# Mutations in a nanobody directed at tubulin-specific chaperone A

The target was tubulin-specific chaperone A from *Trichonephila*.

Target sequence: MASKAKILKSIQHFDNVGKEIERFEERIRDAIAEPDCSAAPIYVFKSKVENYEKKLEAAFSELNIDVCDEKLEKYLDMQDLLLNCSVSLEKVTHTFKKETGKENLENKNLVAKKNA

Starting nanobody, numbered sequentially along the chain: QVQLQESGGGLVQAGGSLRLSCTYSGQTFSILLMGWFRQAPGKERETVATILKGGIVLQYADAVKGRFTISRDNAKDTVYLEMNSLKPEDTAVYYCASLRYKRGEMTPENWGQGTQVTVSS

Structure prediction before any mutation:
Amino acid sequence: MASKAKILKSIQHFDNVGKEIERFEERIRDAIAEPDCSAAPIYVFKSKVENYEKKLEAAFSELNIDVCDEKLEKYLDMQDLLLNCSVSLEKVTHTFKKETGKENLENKNLVAKKNA
Amino acid sequence: QVQLQESGGGLVQAGGSLRLSCTYSGQTFSILLMGWFRQAPGKERETVATILKGGIVLQYADAVKGRFTISRDNAKDTVYLEMNSLKPEDTAVYYCASLRYKRGEMTPENWGQGTQVTVSS
Repeated sequence: MASKAKILKSIQHFDNVGKEIERFEERIRDAIAEPDCSAAPIYVFKSKVENYEKKLEAAFSELNIDVCDEKLEKYLDMQDLLLNCSVSLEKVTHTFKKETGKENLENKNLVAKKNA
Repeated sequence: QVQLQESGGGLVQAGGSLRLSCTYSGQTFSILLMGWFRQAPGKERETVATILKGGIVLQYADAVKGRFTISRDNAKDTVYLEMNSLKPEDTAVYYCASLRYKRGEMTPENWGQGTQVTVSS
């Protein structure tokens, strides 16, 4: 039997990842609603979607089998939320390819700064 | 194009083993949740096993627990069903499917064409 403390830590971690994803989706919605949204933040958001997908998968896989059943719907809801983020970001990306010629340079600098 | 393709079926003696494969490509549907199903003559199609994209197995049918193993290799876009200690009652057409999960229900969305498994005594 896994220790009670280890079980509770894994549940807390999974729930925290879910909260991070929910707030991340809010940030995406707010950013793409801005009239002057640029391409550089969009590329950063796309990379973060992929990272959250992996983080969510790892957190779910660490749950005890009994807890997996209780968290399955939340796990799938969070995966759907991330998919919707990807779709929204793809739609916006097509409009930004025509708007700026500096996209590649800004993406390189922004990624380096975002690692803080 | 074929979006789900099963292979690996055949005739095998009771107590034998088979490994089924399901390759998916060019699909327009979610692969987050995949499963193996089977339909024996005169019976309705039933769930054999289901698995998440990350490799977590959600269920096995009681009749196959301890004998069958579902797995997946996402780099090869393939889901497997390893069948050991086969019995004549395992004789069926085996289908691969993608599933949707909503409101506590798993609903198959897309099916392969199936592969025949026949277990002789």

All structures and effects on binding were computed, not measured.

## Leu52Trp, Gly54Glu and Leu58Met

The first mutant altered three CDR2 residues of the starting nanobody, which served as the incumbent, or best design so far. That nanobody could not be placed reliably on the target, so its contacts were unknown. The model predicted impaired binding for the mutant, which also lacked a dependable pose.

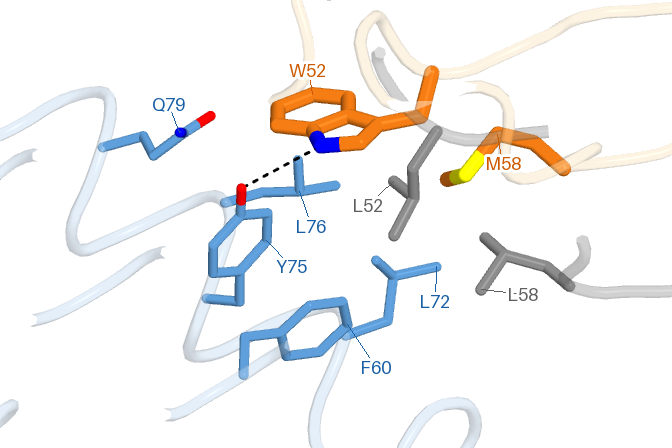
Leu52Trp and Leu58Met near target Phe60, Leu72 and Tyr75, with old side chains gray, new ones orange and target residues blue. The close-ups each come from a single predicted structure, whose polar contacts are dashed; the text follows the consensus of the predictions, so the two can differ.

## Leu52Arg, Gly54Asp and Gly55Ser

These mutations introduced two charges and a hydroxyl into CDR2. The predicted call was worse binding. No reliable interface emerged to explain the loss.

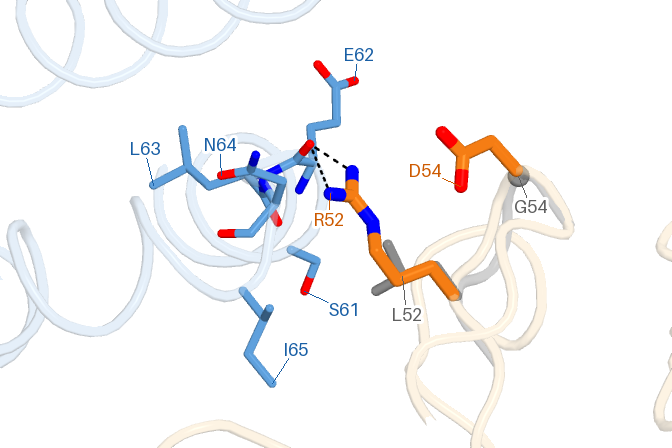
Leu52Arg and Gly54Asp near target Ser61 to Ile65, with the old binder superposed on the new pose.

## Leu52Thr, Gly55Ala and Gly104Trp

A smaller, polar residue at position 52 was combined with side chains in place of two glycines, in CDR2 and CDR3. Predicted affinity declined from that of the incumbent. The placement remained uncertain, and no single mutation could be blamed.

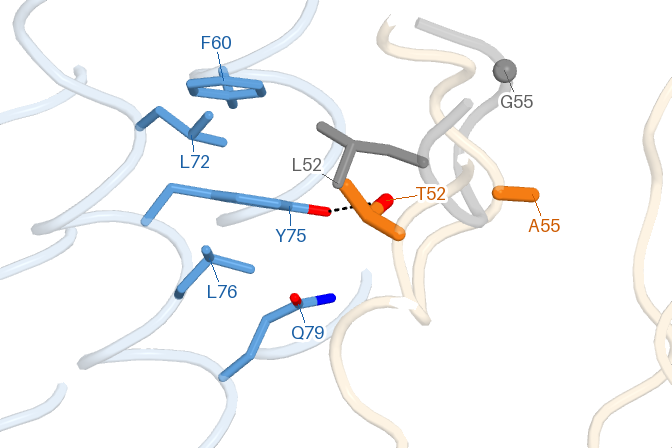
Leu52Thr and Gly55Ala near target Phe60, Leu72 and Tyr75.

## Leu52Ser and Leu58Ala

Both CDR2 leucines were shortened. Following these mutations, the modelled complex showed impaired binding. Loss of hydrophobic surface was a plausible cause, although no trustworthy pose was available to support it.

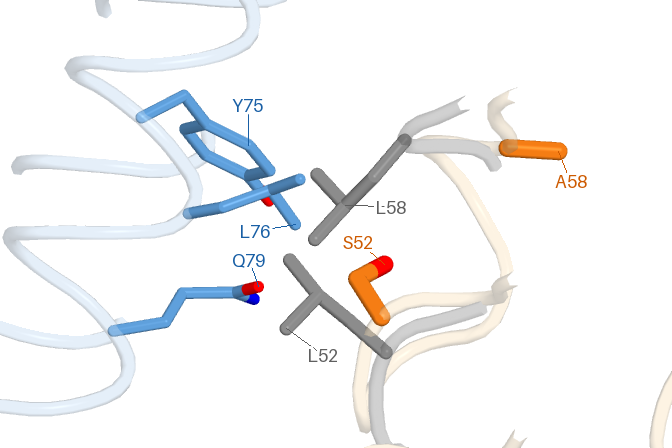
Leu52Ser and Leu58Ala near target Tyr75, Leu76 and Gln79, with the old binder superposed on the new pose.

## Ser30Tyr

A large aromatic residue replaced Ser30 in CDR1. Relative to the incumbent, the mutant was predicted to bind about the same. Its orientation was still unresolved, and the mutation was not retained.

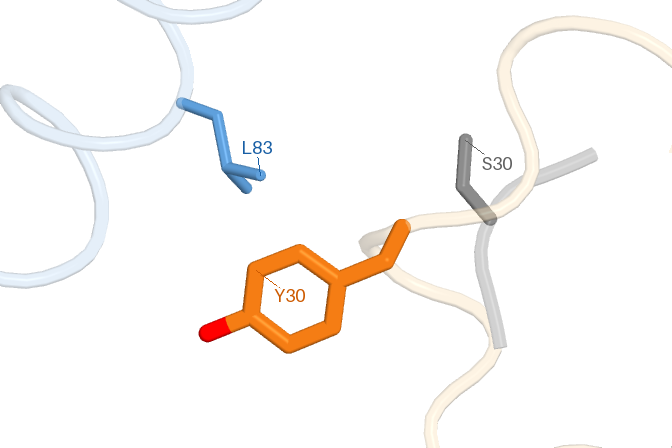
Ser30Tyr near target Leu83.

## Gly55Leu and Leu58Lys

CDR2 received hydrophobic bulk at position 55 and a positive charge at 58. The model indicated impaired binding, again without interpretable contacts. The starting nanobody remained the incumbent.

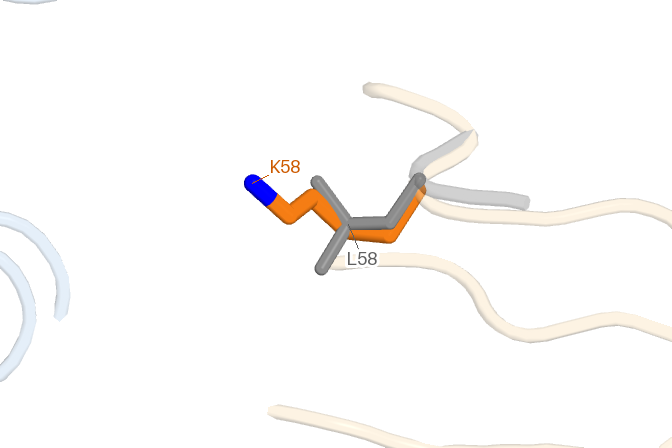
Leu58Lys, with the old binder superposed on the new pose and no target residue near enough to draw.

## Ile56Tyr

Ile56 in CDR2, whose contacts were unknown, became tyrosine. The computed call was better binding, and this mutant became the incumbent.

The nanobody now adopted a credible pose, with Tyr56 lying against target Cys68 and Leu72 and hydrogen bonding to Asp69. A ring bearing a hydroxyl probably suited this stretch of helix, where nonpolar and acidic side chains lay together.

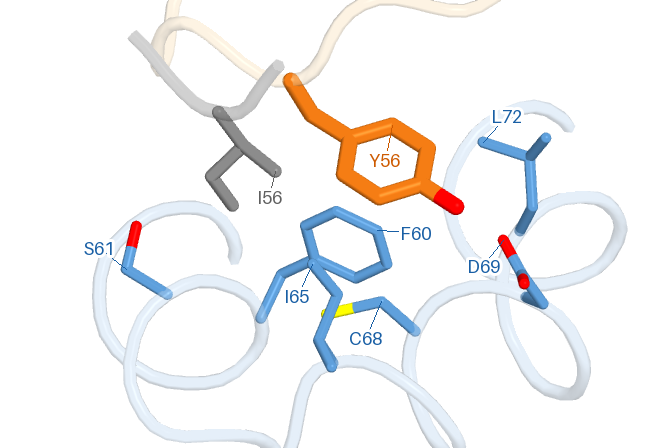
Ile56Tyr near target Phe60, Ser61, Ile65, Cys68, Asp69 and Leu72.

## Tyr101Val

Tyr101 in CDR3, which rested on target Leu76 and Asp77, was reduced to valine. Predicted affinity fell far below that of the incumbent. The defined pose was lost, suggesting that this design depended on the larger side chain.

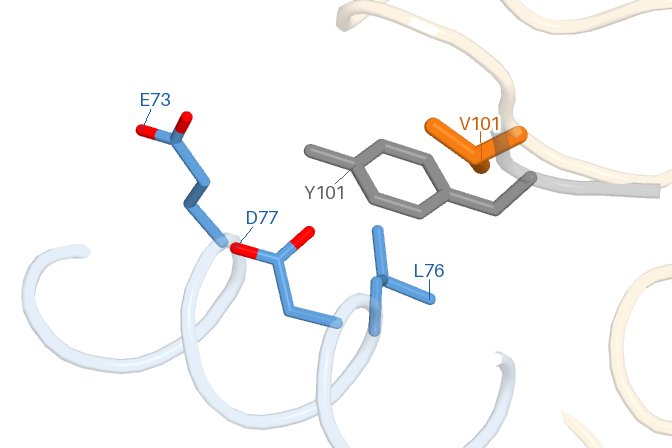
Tyr101Val near target Glu73, Leu76 and Asp77, with the mutant superposed on the earlier pose.

## Leu33Pro

Leu33 in CDR1 only grazed target Leu76. Following its mutation to proline, the complex showed severely impaired predicted binding and no settled orientation. So marginal a contact hardly explained the loss. Proline, which restricts the backbone and lacks an amide hydrogen, may instead have distorted the base of the loop.

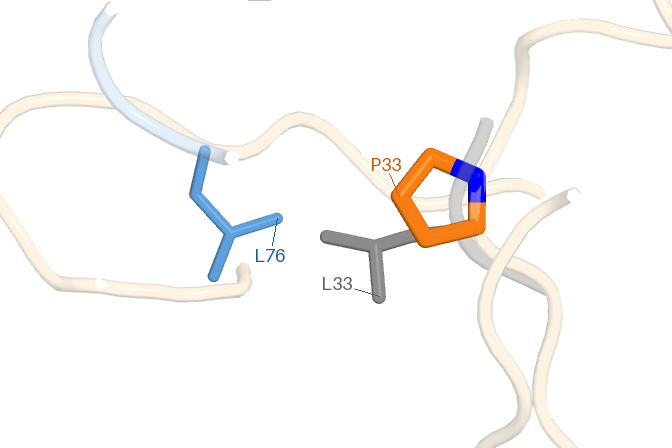
Leu33Pro near target Leu76, with the mutant superposed on the earlier pose.

## Leu52His

Leu52 in CDR2, which lay against target Tyr75, became histidine. Relative to the incumbent, the mutant was expected to bind far worse, and it could not be positioned reliably. A polar ring was probably a poor substitute for leucine at this hydrophobic contact. The earlier losses involving tryptophan, arginine, threonine and serine here also fitted a preference for leucine's shape and character, although those mutants carried other changes.

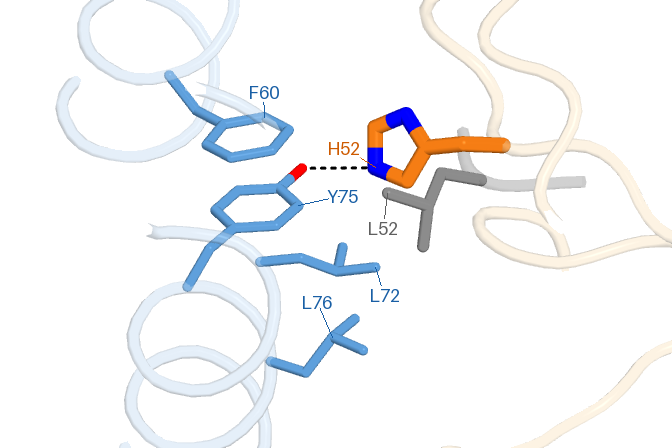
Leu52His near target Phe60, Leu72, Tyr75 and Leu76.

## Phe29Arg, Ser30Tyr and Leu32Trp

Three CDR1 residues changed together. Phe29 and Ser30 had made no persistent contact, whereas Leu32 had touched target Tyr75 and Gln79. The model predicted improved binding, and all three mutations were carried forward.

Arg29 formed a salt bridge with target Glu90, and Tyr30 packed against and hydrogen bonded to target Asn84. Both also touched target Leu83. Trp32 covered target Leu76, Gln79, Asp80 and Leu83, with a hydrogen bond to Asp80. The gain probably came from surrounding Leu83 with side chains that could also pair with its polar neighbours. No mutation could be credited individually, and Ser30Tyr alone had been neutral in the starting nanobody.

Contacts also shifted elsewhere. Binder Leu52 reached target Leu72, and binder Tyr101 reached Leu72 and Glu73. Binder Tyr56 lost its contacts with Asp69 and Leu72, while binder Arg100 lost a salt bridge to Asp80.

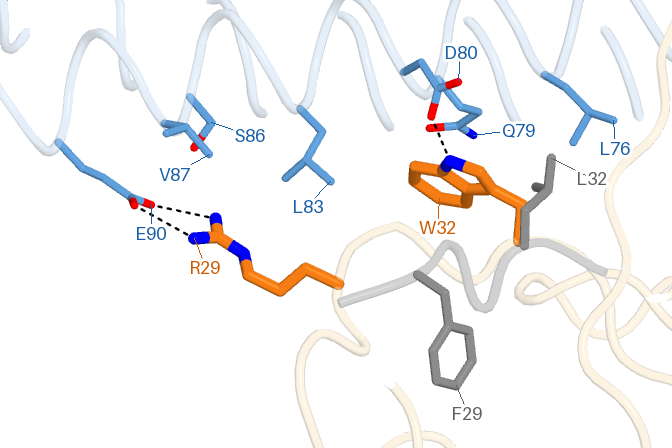
Leu32Trp and Phe29Arg near target Leu76, Asp80, Leu83 and Glu90, with the old binder superposed on the new pose.

## Tyr101Val and Met106Arg

In CDR3, valine replaced Tyr101, which now touched target Leu72, Glu73 and Leu76, and arginine replaced Met106, which had no stable partner. The prediction was for better binding, and the pair entered the incumbent.

Val101 kept those same neighbours, and Arg106 formed a salt bridge with target Asp69. Binder Tyr30 also gained contact with target Asp80, and the backbone of binder Gly104 hydrogen bonded to target Glu73. Since Tyr101Val alone had been very damaging earlier, its effect appeared to depend on context. The new salt bridge, the remodelled CDR1 or both may have made the ring dispensable.

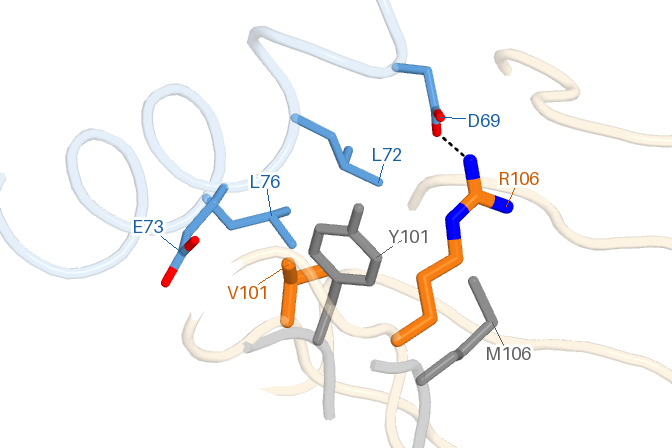
Tyr101Val and Met106Arg near target Asp69, Leu72, Glu73 and Leu76.

## Arg29Asn and Gly104Asp

Asparagine replaced Arg29, the partner of target Leu83 and Glu90, and aspartate replaced Gly104, whose backbone bonded to target Glu73. Computed affinity declined steeply, and the pose became uncertain. Asparagine could not preserve the salt bridge, and aspartate may have been repelled by Glu73, but the two effects were not separable.

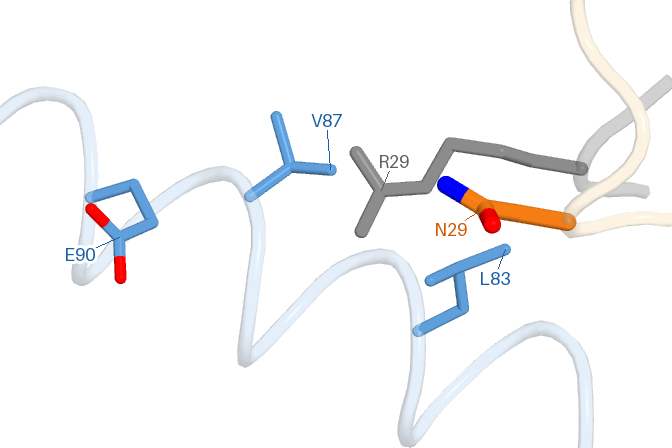
Arg29Asn near target Leu83, Val87 and Glu90.

## Arg29Gln and Val101Ile

Here the same arginine became glutamine, while Val101, seated against target Leu72, Glu73 and Leu76, grew to isoleucine. Following these mutations, modelled binding was greatly impaired, with no reliable placement. This mutant and the previous one both lacked the charge at position 29, which implicated the bridge to Glu90, although a poor fit of isoleucine could not be excluded.

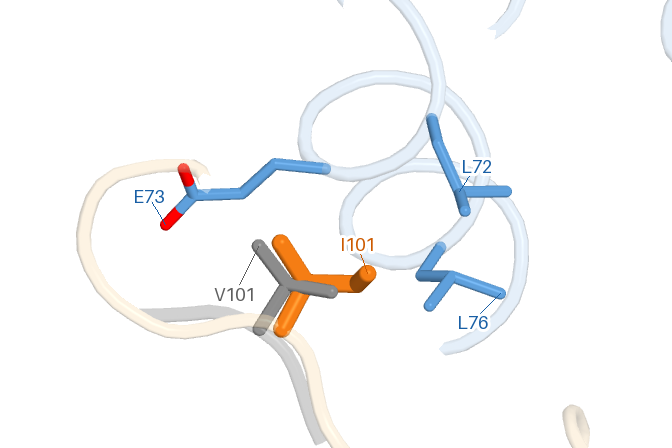
Val101Ile near target Leu72, Glu73 and Leu76.

## Gly54Ser

Gly54 in CDR2, which had no lasting contact, became serine. Relative to the incumbent, the mutant was predicted to bind better, and it was retained.

Ser54 touched and hydrogen bonded to target Glu57. Nearby, binder Tyr56 gained contact with target Ser61, and binder Leu58 with target Phe60. A small hydrogen bond donor probably suited the carboxylate and helped seat CDR2 against this helix.

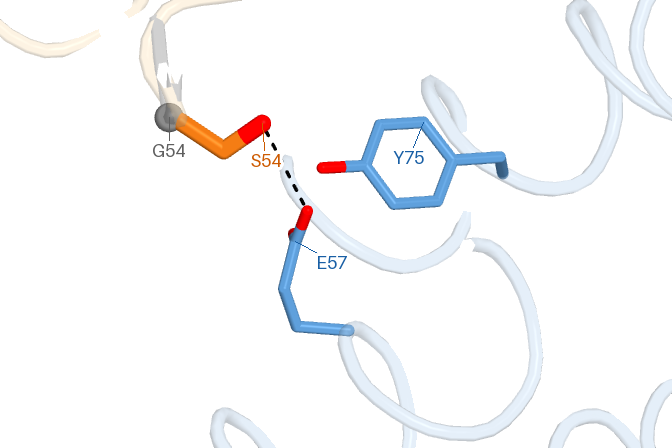
Gly54Ser near target Glu57 and Tyr75.

## Arg103Glu

This mutation reversed the charge of Arg103 in CDR3, which made a backbone hydrogen bond to target Glu73. The model indicated essentially unaltered binding, and the incumbent stood. Glu103 kept the backbone bond, which probably explained why the side chain mattered little.

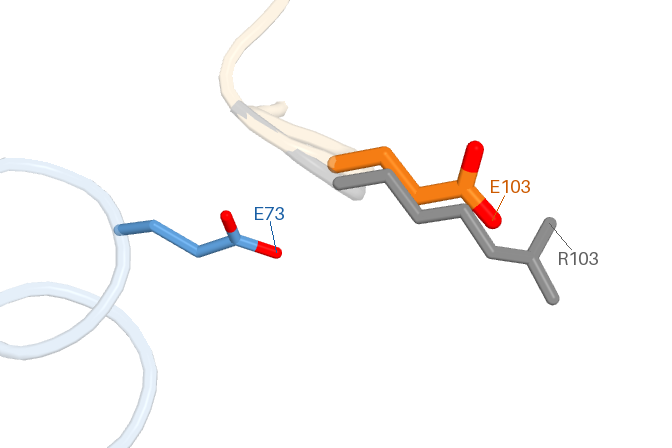
Arg103Glu near target Glu73.

## The resulting design and the target's preferences

The best design carried Phe29Arg, Ser30Tyr, Leu32Trp, Gly54Ser, Ile56Tyr, Tyr101Val and Met106Arg. It was predicted to bind far better than the starting nanobody, through a confidently modelled interface in which binder Arg100 again paired with target Asp80.

Final sequence: QVQLQESGGGLVQAGGSLRLSCTYSGQTRYIWLMGWFRQAPGKERETVATILKSGYVLQYADAVKGRFTISRDNAKDTVYLEMNSLKPEDTAVYYCASLRVKRGERTPENWGQGTQVTVSS

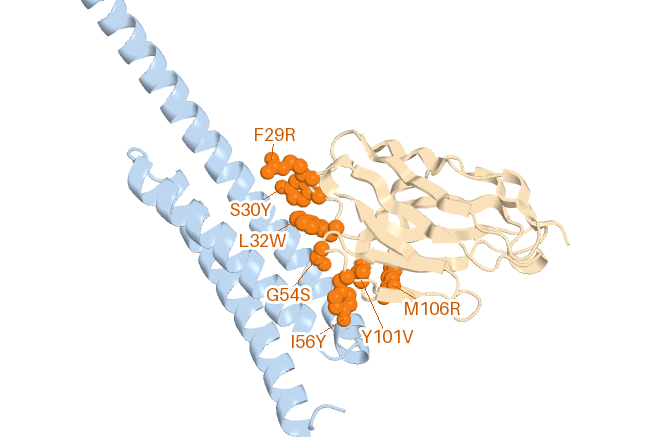
The final complex, with the target pale blue, the binder pale orange and side chains that differ from the start as orange spheres.

The predictions favored a binder that covered the target's helical hydrophobic surface and offered positive charges or hydrogen bond donors to the surrounding acids. Arginines at 29, 100 and 106 met target Glu90, Asp80 and Asp69, respectively, and a small hydroxyl at 54 met Glu57. Aromatic residues capable of hydrogen bonding suited positions 30 and 32, around target Leu83. Tyrosine was also favored at 56, although it ended beside target Ser61, away from its first partners.

Leucines at 52 and 58 covered target Phe60, Leu72 and Tyr75. Position 101 supplied packing against target Leu76, with valine sufficing only in the presence of the new CDR1 and Arg106. Positions 103 and 104 held target Glu73 through backbone bonds, and 103 tolerated either charge.

The predictions disfavored replacing Leu52 or placing proline at 33. On the less direct evidence of combined mutations, they also argued against removing the charge at 29 or substituting Gly55, Leu58 or Gly104.